Designing a nanobody against a YmaF family protein

The target is a YmaF family protein from Paenibacillaceae: MLSPKPIDRYGSPSHAHYARVVSSMQLGHLHKIDFFTYPVNGSGSDGHFHDYQGVTRVASYDGQVHFHRFYGITGPAIALPDGSHYHRFSGNVDDEPFSFEGGSYKTVLTIPRHMHFYSGVTGSGLGYEPSGW

The starting binder is a 120-residue nanobody: QVQLVETGGGLVQAGGSLRLSCAASGNSLSSYKFGWFRQAPGKQRELVAAIISSSNTNYADSVKGRFTISRDNTKGSVYLQMNSLKPEDTAVYYCAAASKPGPIYEAEYWGRGTQVTVSS

The two are predicted to dock like this:
């Protein structure tokens, strides 16, 4: 039995979205979170999703700076009357606090493991080919 | 490295329920996110529901409020509870796994699928 065929969305334009939110408060601090999604060939009416990942911006706990990794999948496309669309998203960041040292992530052992919740909506689609190309 | 086996499909009358199970086996399953896709004859395969963690799930509009995706890390299983089934839910349902940083539409591992048929 052959594997299922790949998803074929070639007739829909490729695009991504930008998002910026602030996480919940935990241990007396919060993190700013921003990302671009992975691109998808899709339209506002087809219910497509976007994957995303990144690291939070840094914040301090007890005088020590750290960040968290995060990754997720948006909800389905939500069409707007002007022909654009956006996506809802939510999740928790990874609970391990990191700093960046010597080209790699290093766990900050003096900060207890903790999570931050985040939720929001993306902006409109980005990276479409210009009209007439 | 990951194998996925779907069970729980079958014939059901409209308004009924089914629970699909995806048995996942392999190394480092916690590093994966999962999705249920479906494909009806002559249609493109679509993502129905996705789960990264118990608190990070998403659904297609056509199934929101009727379907619930869940994951039992102890058993290595992913489930799709399908309630209030409609004839348009008739399709082959596939379980898929992707590494968490990767795109779900390009999932590395797929099950062979299970048929769901909803009669009117």
């Amino acid at each position: 039995m052959l594997s299922p065929k790949p998803i074929d969305r070639y007739g829909s334009p490729s695009h991504a979205h930008y998002a910026r939110v602030v996480s919940s408060m935990q241990l007396g601090h919060l993190h700013k979170i921003d990302f671009f999604t992975y691109p998808v060939n899709g339209s506002g009416s087809d219910g497509h999703f976007h994957d995303y990942q990144g690291v939070t911006r840094v914040a301090s706990y007890d005088g020590q700076v750290h960040f968290h990794r995060f990754y997720g999948i948006t909800g389905p496309a939500i069409a707007l009357p002007d022909g654009s669309h956006y996506h809802r998203f939510s999740g928790n960041v990874d609970d391990e606090p990191f700093s960046f040292e010597g080209g790699s992530y290093k766990t900050v052992l003096t900060i207890p493991r903790h999570m931050h919740f985040y939720s929001g909506v993306t902006g409109s689609g980005l990276g479409y080919e210009p009209s007439g190309w | 490295q990951v194998q996925l086996v779907e069970t729980g499909g079958g014939l059901v009358q409209a308004g009924g329920s089914l629970r699909l199970s995806c048995a996942a086996s392999g190394n480092s399953l916690s590093s994966y996110k999962f999705g249920w896709f479906r494909q009806a004859p002559g249609k493109q395969r679509e993502l129905v529901a996705a789960i990264i963690s118990s608190s990070n799930t998403n659904y297609a509009d056509s199934v929101k409020g009727r379907f619930t995706i869940s994951r039992d890390n102890t058993k290595g299983s992913v489930y799709l509870q399908m309630n209030s089934l409609k004839p348009e839910d008739t399709a082959v349902y596939y379980c898929a796994a992707a590494s968490k940083p990767g795109p779900i539409y390009e999932a590395e591992y797929w099950g062979r699928g299970t048929q769901v048929t909803v009669s009117s």

The site combines target strands carrying Asp51, Tyr71 to Ile73 and Ser90 to Asn92 with loops carrying Pro4, Tyr38 to Val40, Phe49 and Thr74 to Pro76. Numbering is sequential along each chain, without an antibody scheme. Nothing here is measured: the structures are predicted, and every effect on binding reflects a model's assessment of the interface. Each variant is compared with the parent sequence, the best design up to that point.

What does S31L do in CDR1? It ranks far worse. The binder's Ser31 makes no lasting contact with the target, yet with leucine the model cannot settle on a binding mode. The contacts do not explain why.

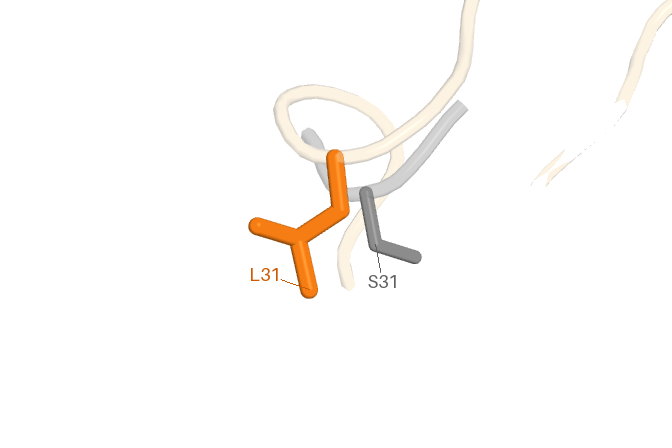
S31L overlaid on the parent's pose, with the old side chain gray, the new one orange and no target residue (blue in these close-ups) near enough to show. Each close-up shows one of several predicted models, with close polar atoms joined by dashes; the description keeps to bonds found in a majority of the models.

How does G102P affect CDR3? Predicted binding is improved, and this becomes the parent sequence. Either residue only grazes target Asp51, but the binder's Pro103 now meets target Tyr38 and Asp51, and its Ala50 meets target Ile73. Proline may help by restricting the loop's shape.

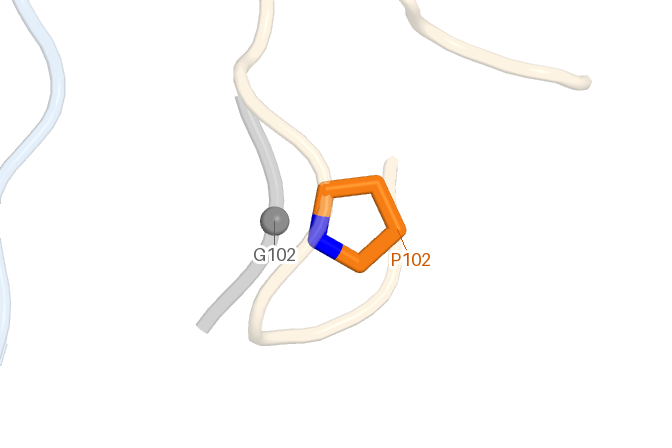
G102P, with no target residue close enough to draw.

What about N56Q in CDR2? It ranks better and is carried forward. Glutamine keeps asparagine's hydrogen bond to the backbone of target Tyr71 and also rests against target Gly91. Its extra reach seems to outweigh a lost hydrogen bond between binder Asn58 and the target's Thr74 backbone.

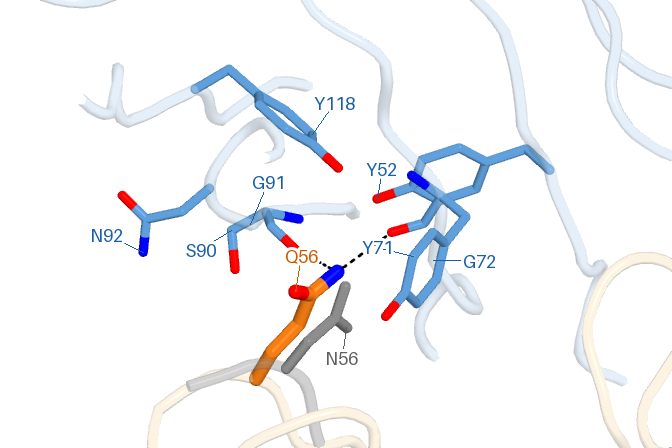
N56Q among target residues including Tyr71, Gly72 and Gly91.

What happens with P103R in CDR3? Predicted affinity is much lower. Arginine retains proline's contacts with target Tyr38 and Asp51 and adds a hydrogen bond to the target's Pro39 backbone. However, binder Pro101 loses its backbone hydrogen bond to Tyr38, and binder Ile104 no longer packs against Asp51. In this loop, the new bond appears to come at the neighbors' expense.

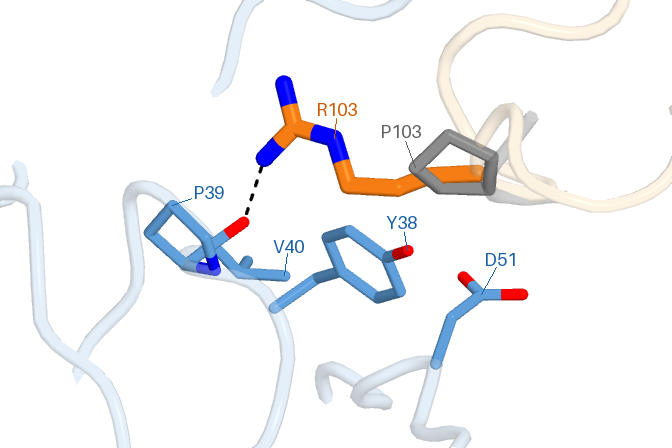
P103R beside target Tyr38, Pro39, Val40 and Asp51.

How does I52V+Q56N+P103R fare? It ranks worse. In CDR2, Val52 adds target Tyr71 to isoleucine's contacts with Gly72 and Ile73. Asn56 gives up target Tyr71 and Gly91 for hydrogen bonds to target Tyr52 and the Ile73 and Ser90 backbones. Arg103 again bonds to target Pro39, and binder Pro101 and Ile104 suffer the same losses, suggesting that the CDR3 problem persists.

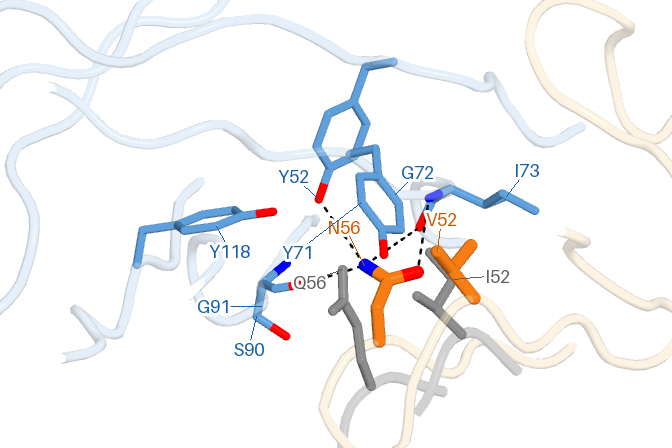
Q56N and I52V with target residues including Tyr52, Tyr71, Ile73 and Ser90.

What is the effect of Q56Y+N58T+P101Q? The combination is computed to be unfavorable. Tyr56 lies against target Gly91 and Phe117 but lacks the hydrogen bond to Tyr71. Thr58 bonds to the target's Thr74 backbone in place of Ile73 and Gly75, while Gln101 preserves the backbone bond to target Tyr38. The altered CDR2 hydrogen bonds are a plausible cause, though no mutation is isolated.

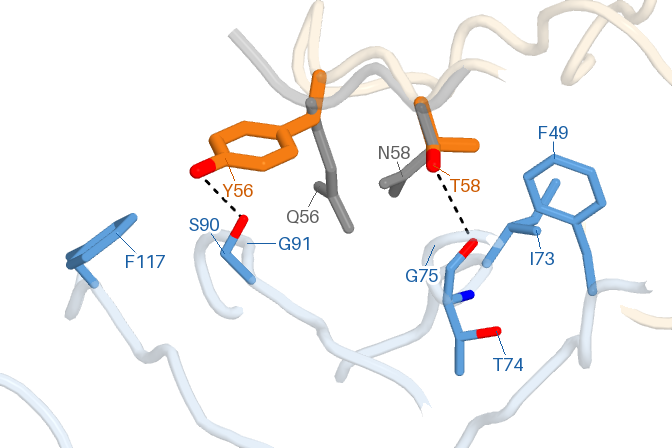
N58T and Q56Y with target residues including Phe49, Thr74, Gly91 and Phe117.

And I52V+P102G+P103R? Predicted affinity is higher, making this the parent sequence. Val52 touches target Tyr71, Gly72 and Ile73, Gly102 stays marginal, and Arg103 lies against target Tyr38 and Pro39. This time binder Pro101 and Ile104 keep their contacts, and elsewhere the binder's Pro101 gains target Tyr71 and its Lys33 gains target Ile73. Glycine may give the loop room to accommodate an arginine that fits poorly after proline, but the credit belongs to the combination.

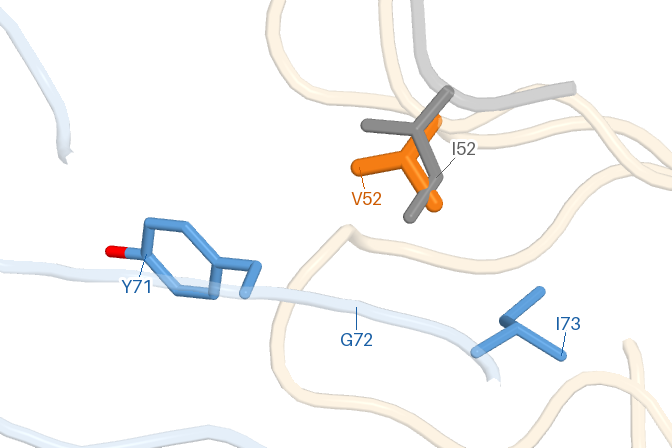
I52V against target Tyr71, Gly72 and Ile73.

What does K100M do in CDR3? Predicted binding is essentially unchanged, so lysine stays. Both side chains lie against target Tyr71, suggesting that this contact uses the long nonpolar stretch they share and does not need the charge.

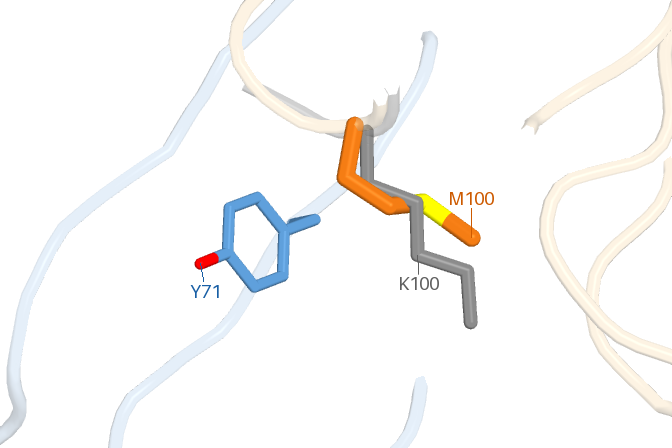
K100M next to target Tyr71.

How does A50D+S55R+I104F compare? It ranks far worse, with no reliable placement on the target. In the parent, Ala50 and Ile104 both contact target Ile73, Ile104 also engages target Asp51, and Ser55 just brushes target Asn92. A charge or a bulky ring beside Ile73 could be disruptive, but the individual effects are unknown.

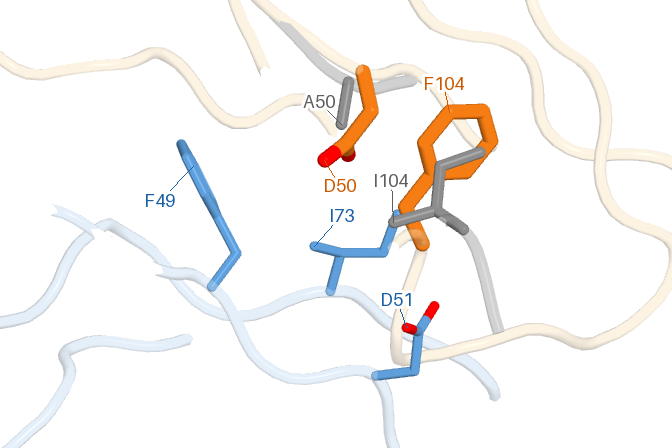
I104F and A50D overlaid on the parent's pose, with target Phe49, Asp51 and Ile73.

What follows from I104H+Y105L+E106I in CDR3? Predicted binding is sharply reduced, and the model finds no convincing complex. Glu106 has no consistent contact to lose, but Ile104 sits against target Asp51 and Ile73, and Tyr105 contacts target Val40 and Phe49 and hydrogen bonds to the Phe49 backbone. Replacing both probably removes much of the loop's grip.

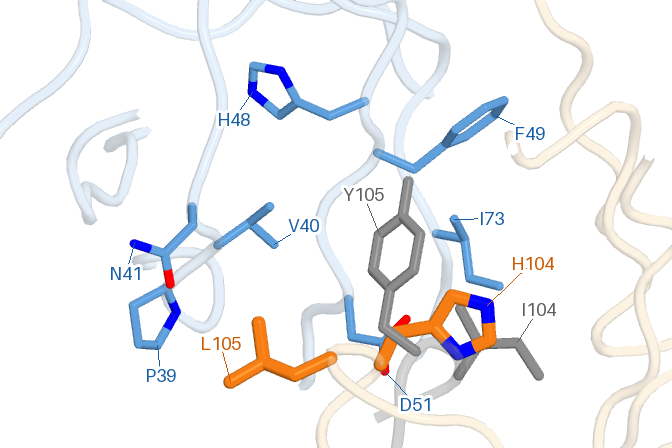
Y105L and I104H with target residues including Val40, Phe49, Asp51 and Ile73.

What about Y59L in CDR2? It ranks about level with the parent and is not kept. Tyrosine and leucine both only skim target Phe49 and Pro76, so the ring seems to contribute little.

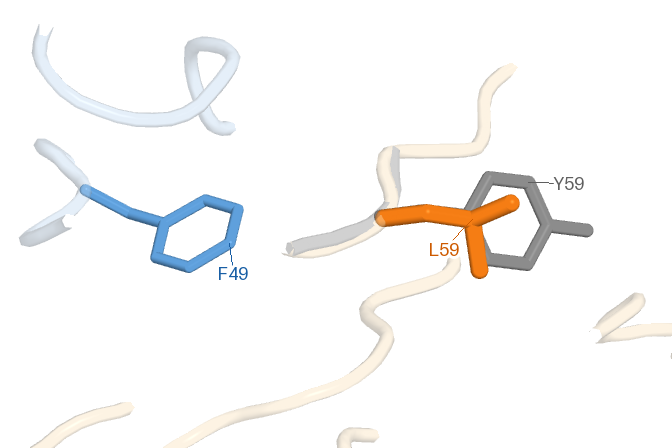
Y59L near target Phe49.

How does S28G affect CDR1? Predicted affinity is about the same, and serine stays. Neither residue consistently reaches the target.

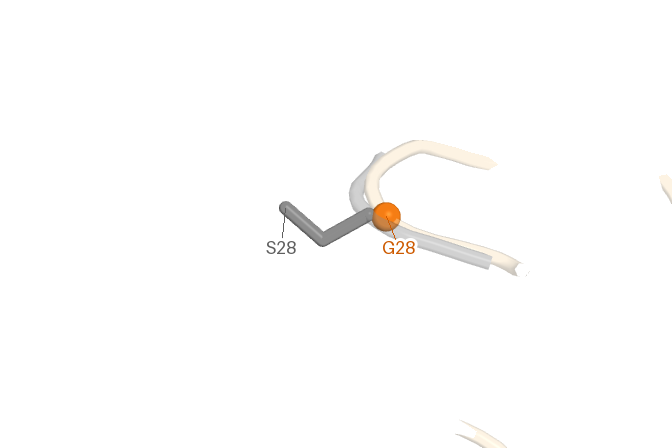
S28G, with no target residue within drawing range.

What happens with K33R in CDR1? It is computed to be strongly unfavorable. Arginine keeps the salt bridge to target Asp51 but loses lysine's contact with target Ile73. Binder Gln56 also loses target Tyr71 and Gly91, and binder Asn58 trades its bond to the target's Gly75 backbone for one to Thr74. The broader charged group appears to shift CDR2, so conserving the charge is not enough.

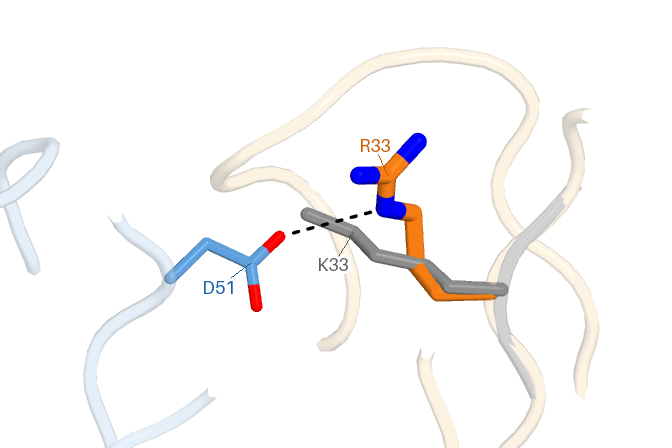
K33R with target Asp51, the old binder overlaid on the new pose.

What does V52S do in CDR2? It ranks worse. Serine gives up valine's contacts with target Tyr71, Gly72 and Ile73, and binder Gln56 loses its hydrogen bond to Tyr71. A small polar side chain seems unable to cover this patch of strand.

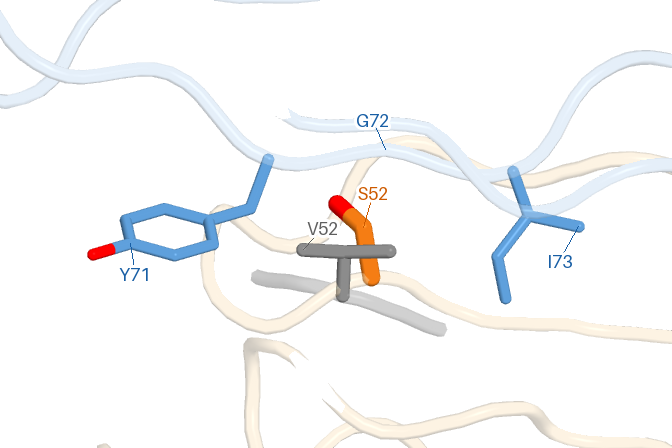
V52S opposite target Tyr71, Gly72 and Ile73.

And Y59M in CDR2? Predicted binding holds roughly steady, and the parent stands. Methionine, like tyrosine and leucine, stays at the fringe of target Phe49 and Pro76. A new contact between binder Ala60 and Phe49 brings no evident gain.

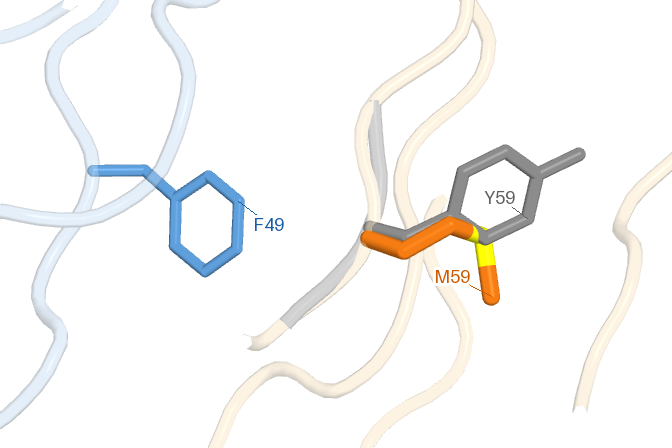
Y59M near target Phe49.

How does V52T fare? Predicted affinity is lower. Threonine has nearly valine's shape, with a hydroxyl replacing one methyl, yet it only grazes target Gly72 and Ile73. Binder Gln56 again loses its bond to target Tyr71, and binder Arg103 lets go of target Pro39. Together with serine, this suggests that the position needs nonpolar character as well as size.

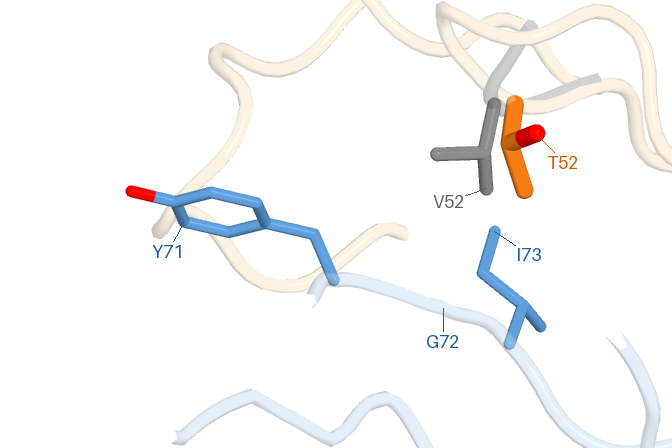
V52T opposite target Tyr71, Gly72 and Ile73.

What is the effect of A50P in CDR2? Predicted binding is reduced. Proline keeps alanine's contact with target Ile73 and adds Phe49, while binder Arg45 gains target Ile7. These additions do not explain the result, though proline could strain the nanobody's backbone here.

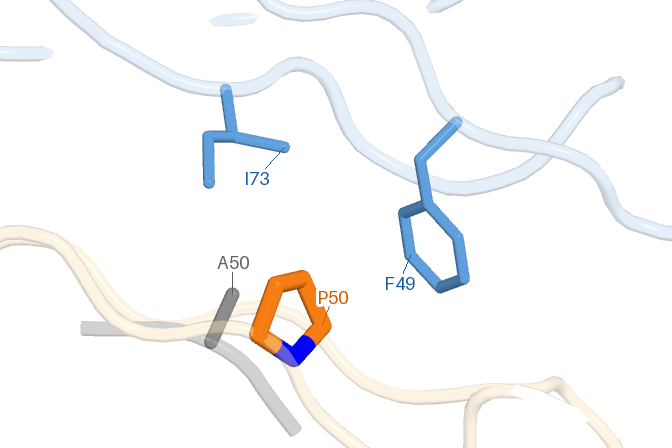
A50P beside target Phe49 and Ile73.

How does K33V+R103W+E106Y compare? It ranks much worse, and no dependable binding mode emerges. Valine cannot form Lys33's salt bridge to target Asp51, tryptophan replaces Arg103 against target Tyr38 and Pro39, and tyrosine replaces the uninvolved Glu106. The missing salt bridge is a likely contributor, but the mutations cannot be separated.

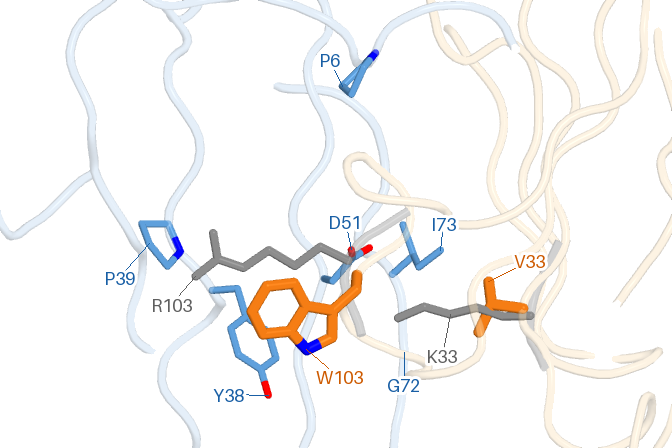
R103W and K33V with target residues including Tyr38, Pro39, Asp51 and Ile73.

The best design overall carries I52V+N56Q+P103R, with position 102 back at its original glycine. It ranks far better than the start, and the model is confident in its interface.

Its sequence is: QVQLVETGGGLVQAGGSLRLSCAASGNSLSSYKFGWFRQAPGKQRELVAAIVSSSQTNYADSVKGRFTISRDNTKGSVYLQMNSLKPEDTAVYYCAAASKPGRIYEAEYWGRGTQVTVSS

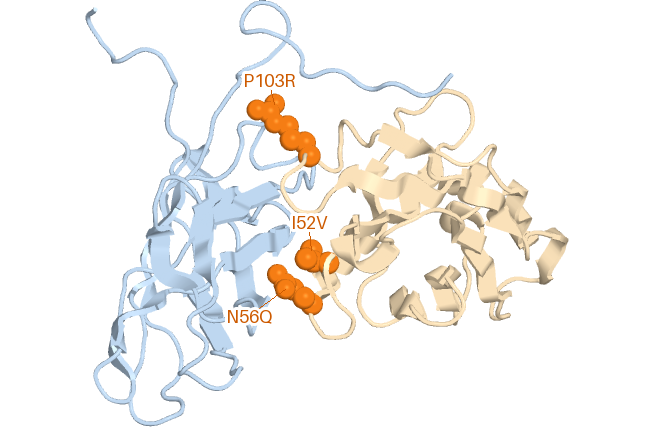
The final complex, with the target pale blue, the binder pale orange and the side chains that differ from the start as orange spheres.

For this target, the predictions favor nonpolar cover around Ile73 and Phe49, supported by a salt bridge and backbone hydrogen bonds. On the binder, that means lysine at 33 for target Asp51, alanine at 50, and an aliphatic residue such as valine at 52 over the target's Tyr71 to Ile73 strand. Gln56 and Asn58 supply amides that bond to the target's backbone along and just beyond that strand.

In CDR3, the favored arrangement has Pro101 and Arg103 at target Tyr38 with glycine between them, Ile104 at target Asp51 and Ile73, and Tyr105 at target Val40 and Phe49, although the last two are only ever changed alongside other residues. In the framework, Leu47 meets target Phe49, and Arg45 and Trp110 meet target Pro4. Binder positions 28, 59 and 100 tolerate the replacements tried.

The predictions argue against leucine at 31, arginine at 33, proline at 50, serine or threonine at 52, and Arg103 directly after Pro102. They also favor judging a mutation with its neighbors, since a new contact can accompany a lower rank when others nearby are lost.